Designing a minibinder against a PAS domain-containing protein

The target is a PAS domain-containing protein from Alphaproteobacteria, and the sequence shown may be just one domain of it.

Target sequence: MSDAFTLDPVQRREDVRHPRLRLLYDAWAAAIVPGRDLPDIDRLLPAAQAVVGDDLWCLDIAVCGGRMDFIGRHFGRSTIANYGMDPTGRPISDFARQPVFARVMRVLGSVASSGQPQRFTAEQSVMSDGRLLEVEALALPVAGMDGGLSGVLGATTARPG

Starting binder, 89 residues: SLSERALFVRVKEKKLSEEELKFLEEIVERAREKIKAQGKDTSNKEEAPQFFGNEENPGYIVFAVPKSDLTEEEKKKIRKIKKKSIKEQ

The site centers on target strand residues D60 to C64 and R67 to I71, joined by a glycine turn. The binder's first strand lies alongside, its E4 and A6 making backbone hydrogen bonds to target V63 and I61, respectively. Every structure and binding effect described here is computed, not measured.

1. Would a mutant with K to Y at position 40 be predicted to bind less well than the starting binder? Result: Yes, far less well. The binder's loop residue K40 has no stable contact with the target, and the mutant cannot be placed reliably. The contacts do not explain the loss.

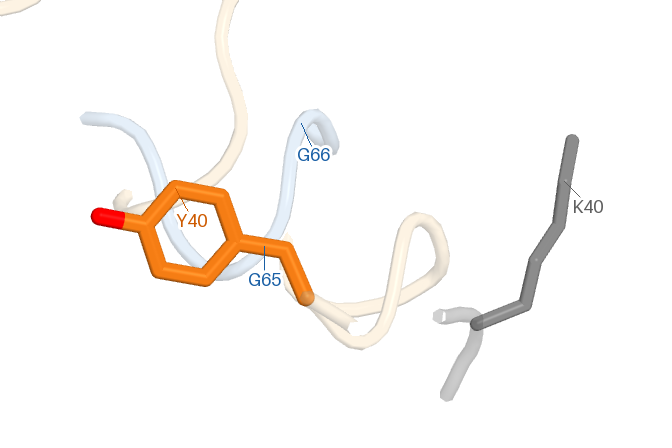
K to Y at position 40, overlaid on the earlier design's pose near target G65 and G66, with the old side chain gray, the new one orange and target residues blue. Throughout, dashed lines are the polar contacts of just the one model drawn; some don't hold up in repeat predictions, and the text doesn't count them.

2. What do R to M at position 5 and E to R at position 47 do to predicted binding? Result: They impair it. Binder R5, on the first strand, forms a salt bridge with target D60 and rests against I71, while the binder's loop residue E47 has no lasting contact. The mutant's placement is uncertain. Losing the salt bridge is a plausible cause, but the two mutations are not separated here.

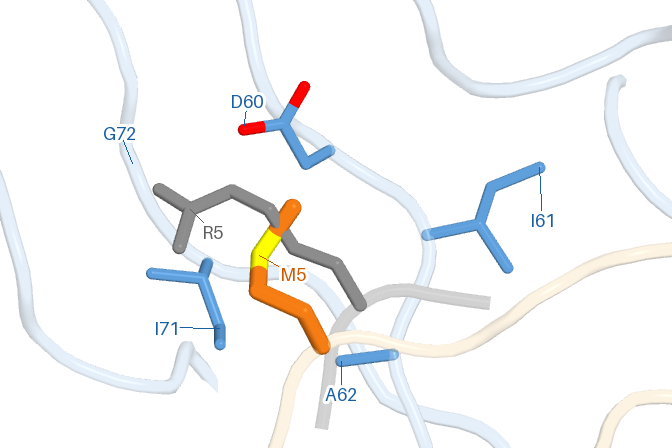
R to M at position 5, with target D60, I61, A62 and I71.

3. Is A to I at position 6 harmful or helpful to the modelled complex? Result: Very harmful. Binder A6 pairs with the backbone of target I61 and fits against A62 and V63. With isoleucine, no dependable binding arrangement emerges, perhaps because a branched side chain crowds the paired strands.

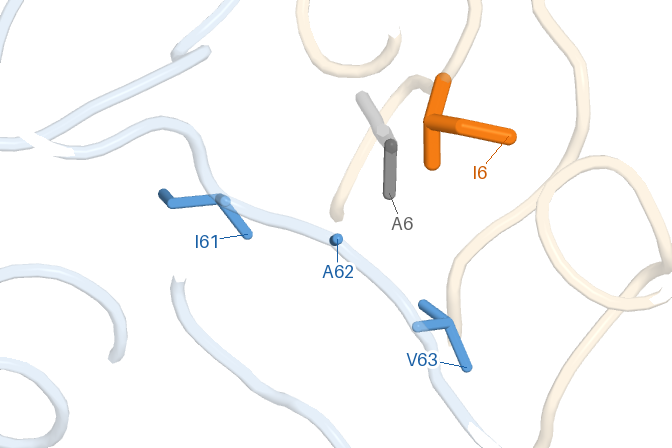
A to I at position 6, with target I61, A62 and V63.

4. Is tighter or looser binding expected after R to K at position 5 and N to D at position 44? Result: Looser. Lysine keeps the charge that attracts target D60, but lacks arginine's reach and broad hydrogen-bonding tip. The binder's loop residue N44 only grazes target R67. The mutant has no trustworthy pose, and neither mutation can be blamed alone.

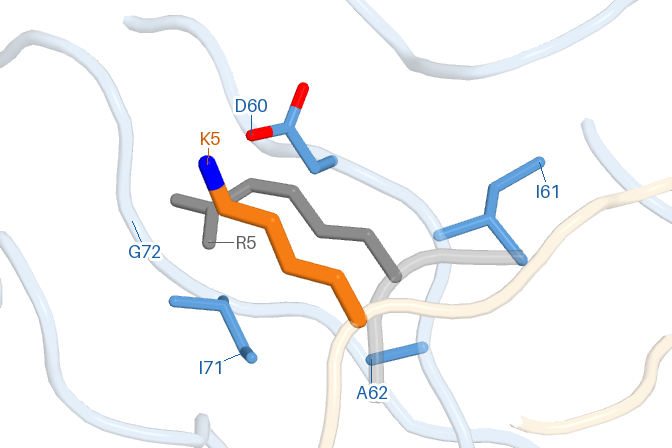
R to K at position 5, with target D60, I61, A62 and I71.

5. Would L to S at position 2 give weaker predicted binding than the start? Result: No, stronger, and this mutant becomes the current lead. Either residue, in the loop before the first strand, only brushes target V63 and C64. Elsewhere, binder R10 gains contact with target G115. A polar residue may suit this lightly engaged position, though the local contacts offer no explanation.

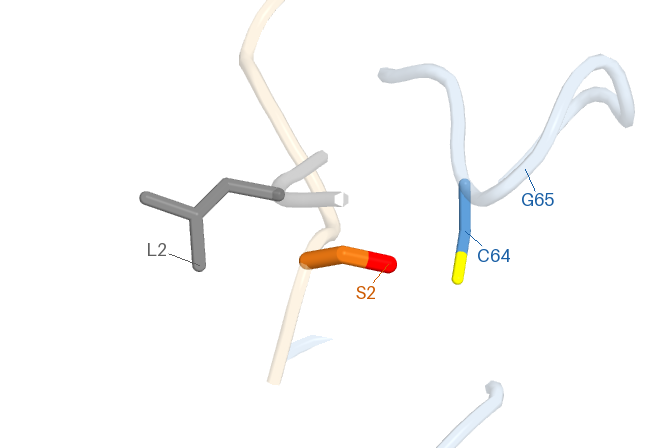
L to S at position 2, with target C64 and G65.

6. How do R to K at position 79 and K to A at position 83 affect computed binding? Result: They weaken it. In the current lead, both residues reach from the binder's second helix to target D146. K79 preserves that contact, while A83 nearly loses it. Less positive charge near the aspartate may matter, but either mutation could be responsible.

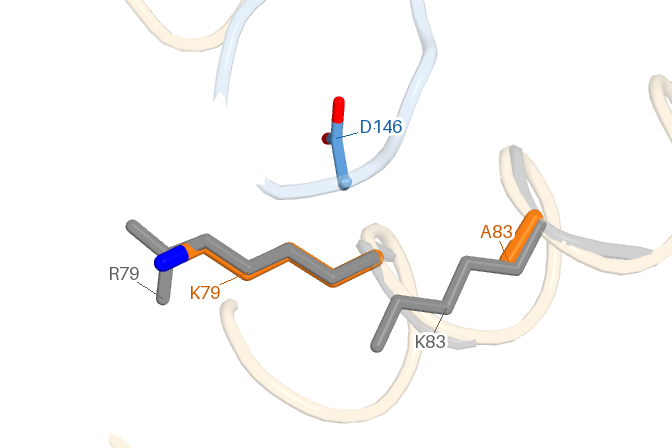
R to K at position 79 and K to A at position 83, with target D146.

7. Does F to I at position 8 harm or help the predicted complex? Result: It helps, and joins S2 in the current lead. On the first strand, isoleucine retains phenylalanine's contacts with target I61, M68 and L149, gives up A112, and adds a backbone hydrogen bond to L149. The smaller hydrophobic side chain may let the strand settle closer. Among other shifts, binder N57 replaces R10 in bonding to the backbone of target S113.

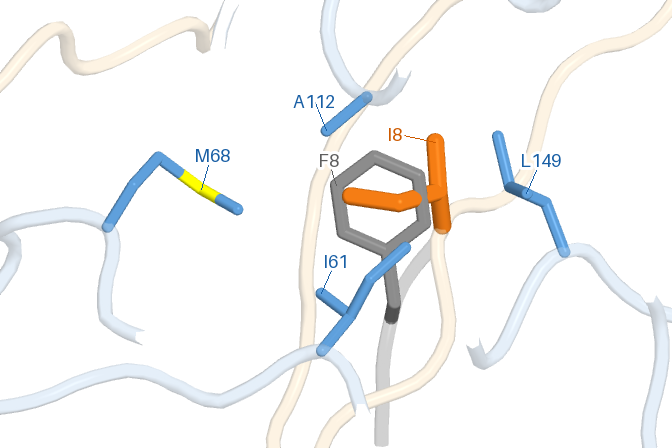
F to I at position 8, with target I61, M68, A112 and L149.

8. Is modelled binding tighter or looser after E to D at position 4? Result: Much looser. This strand position keeps its backbone bond to target V63, but binder S3 loses its hydrogen bond to target D69, and binder A6 loses contact with V63. Aspartate is shorter and less suited to strands, which may unsettle its neighbors.

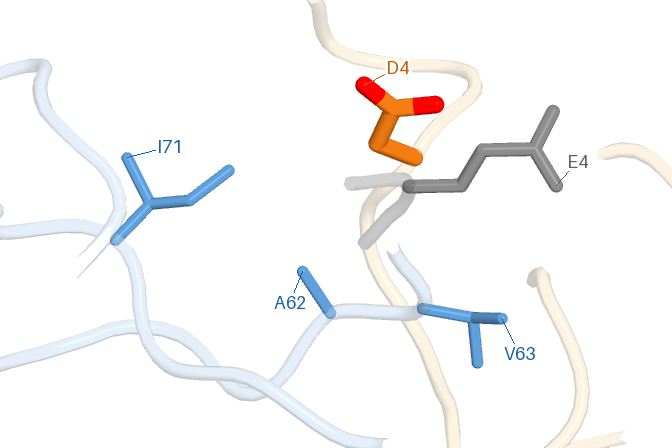
E to D at position 4, with target A62, V63 and I71.

9. Would A to F at position 6 with N to L at position 57 be expected to bind less well than the current lead? Result: Yes, by a wide margin. The mutant finds no reliable placement. Leucine cannot make a side-chain hydrogen bond from the binder's loop to target S113, and phenylalanine may crowd target I61 to V63. Crowding would agree with mutant 3, although this pair does not isolate it.

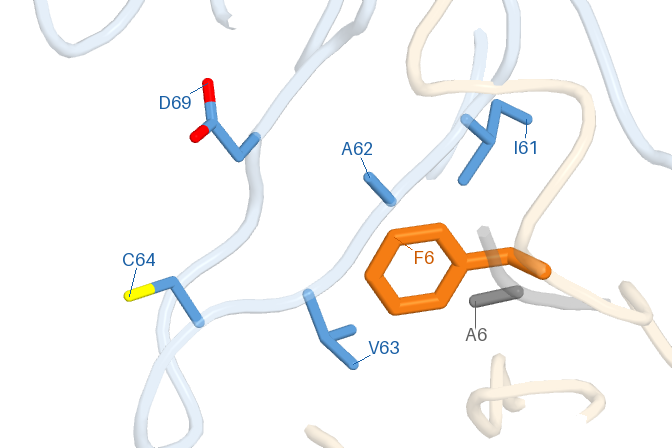
A to F at position 6, overlaid on the earlier design's pose, with target I61 to C64 and D69.

10. What does S to D at position 3 do to predicted binding? Result: It impairs it severely. Binder S3, just before the first strand, hydrogen-bonds to target D69. Aspartate loses that bond and lies against target C64, I71 and P91 instead. Repulsion between the two carboxylates is a likely reason.

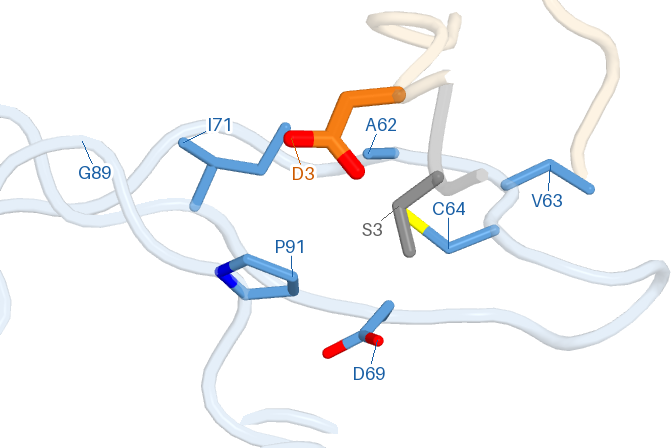
S to D at position 3, with target C64, D69, I71 and P91.

11. Are P to D at position 49 and K to S at position 83 harmful or helpful to the computed complex? Result: Helpful, and both enter the current lead. The binder's loop residue P49 hardly meets target M68. D49 lies against target R67 and M68, forms a salt bridge with R67, and hydrogen-bonds to the backbones of G66 and M68. Binder K40, E46 and Q50 also gain hydrogen bonds around this turn, while position 83 loses a faint contact with target G35. Replacing proline supplies a backbone NH and a negative charge, which plausibly helps, but neither mutation is tested alone.

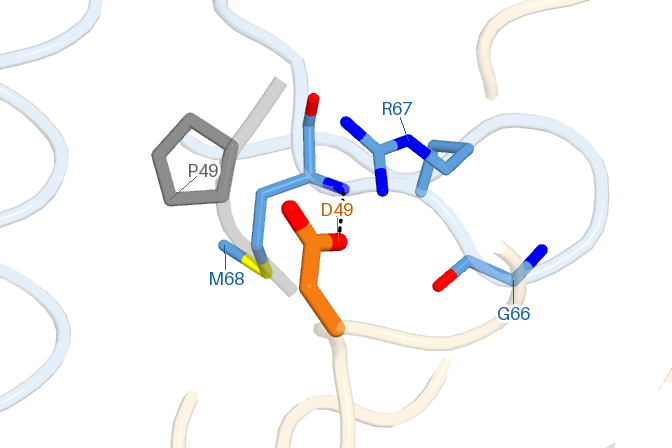
P to D at position 49, with the old binder overlaid on the new pose beside target G66, R67 and M68.

12. Is tighter or looser binding predicted after R to E at position 5? Result: Far looser. The positive partner of target D60 becomes negative, and the binder's position is no longer well defined. Repulsion probably replaces the salt bridge.

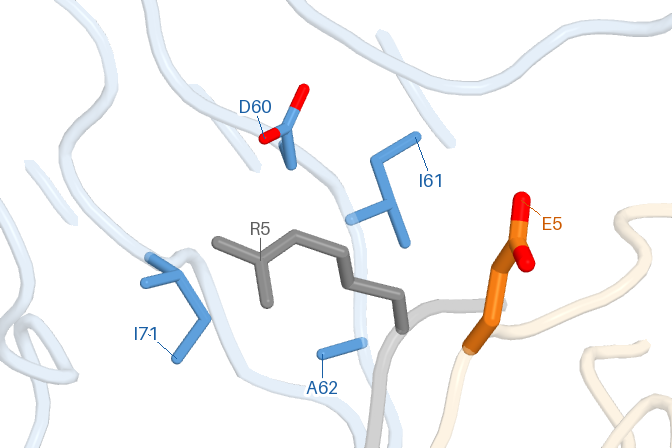
R to E at position 5, with target D60, I61, A62 and I71.

13. Would E to D at position 46 give weaker modelled binding than the current lead? Result: Yes, weaker. The backbone of binder E46 hydrogen-bonds to target R67, whereas D46 makes no consistent contact. Binder K40, K45 and D49 also lose hydrogen bonds to target G65, R67 and G66, respectively, suggesting that the shorter side chain alters the loop's shape.

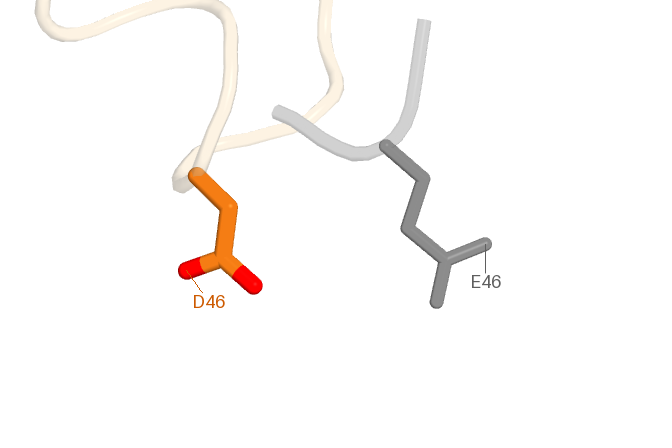
E to D at position 46, with the old binder overlaid on the new pose and no target residue near enough to draw.

14. How does R to M at position 5, by itself, affect predicted binding? Result: It weakens it greatly. Methionine still touches target D60 and I71 but cannot form the salt bridge, and binder S3 loses its hold on target D69. Packing alone appears insufficient here.

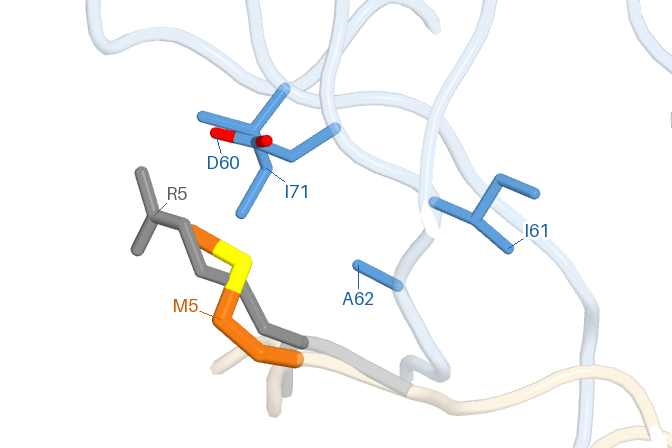
R to M at position 5, with target D60, I61, A62 and I71.

15. Do E to W at position 4 and D to M at position 49 harm or help the modelled complex? Result: They harm it badly. Binder W4 keeps the backbone bond to target V63 and adds packing there, but M49 loses the aspartate's contacts with target G66, R67 and M68. Hydrogen bonds from binder S3 and K40 also disappear. The lost polar network is a reasonable explanation, though tryptophan may contribute.

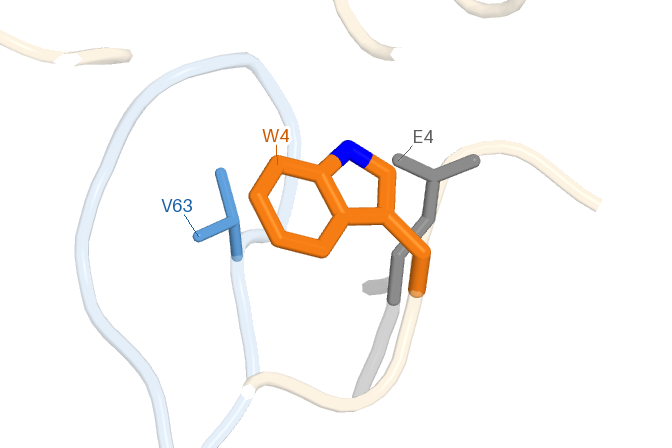
E to W at position 4, with target V63.

16. Is computed binding tighter or looser after R to H at position 5? Result: Much looser. Histidine touches target D60 and I71 and hydrogen-bonds to D60, but the salt bridge is gone, as is the one between binder D49 and target R67. A shorter, mostly neutral side chain seems a poor substitute for arginine.

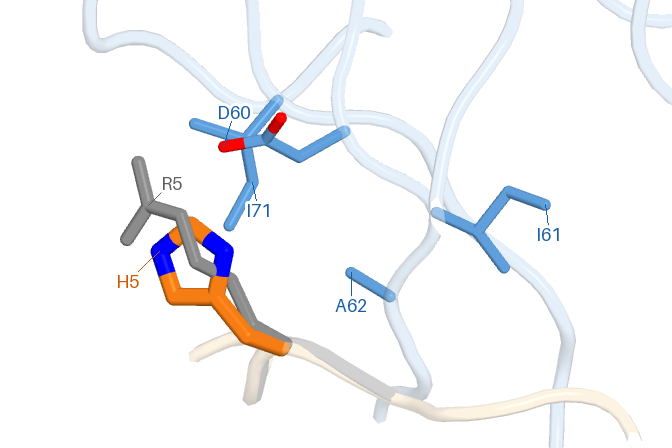
R to H at position 5, with target D60, I61, A62 and I71.

The best design is mutant 11, carrying L to S at position 2, F to I at position 8, P to D at position 49 and K to S at position 83. It is predicted to bind far better than the start, and its interface is modelled with confidence.

Final sequence: SSSERALIVRVKEKKLSEEELKFLEEIVERAREKIKAQGKDTSNKEEADQFFGNEENPGYIVFAVPKSDLTEEEKKKIRKIKSKSIKEQ

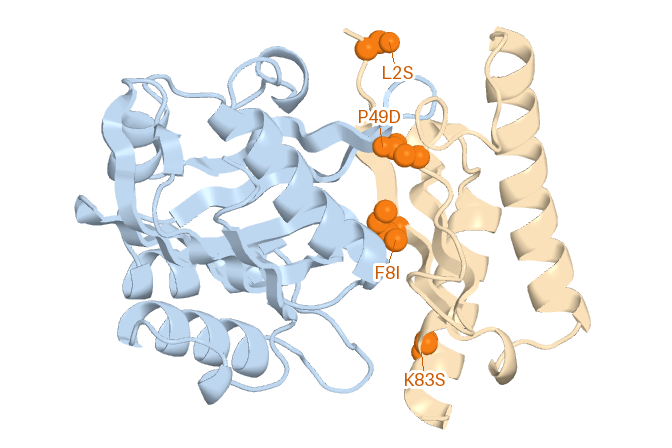
The whole final complex, with the target pale blue, the binder pale orange and side chains that differ from the start as orange spheres.

The predictions favor a binder strand paired with target I61 and V63. Along this stretch they prefer serine at position 3 to bond with target D69, glutamate over aspartate at 4, arginine at 5 for the salt bridge to target D60, a small alanine at 6, and isoleucine over phenylalanine at 8, beside target I61 and L149. They also favor a binder loop holding target G65 to M68, with lysine at 40, glutamate at 46 and aspartate at 49, although the evidence for 49 comes from paired mutations.

The predictions argue against bulk at position 6, a negative charge at 3, tyrosine at 40 and replacing the arginine at 5. Even shortening glutamate to aspartate at 4 or 46 lowers predicted binding, so a residue that bonds through its backbone can still need a particular side chain.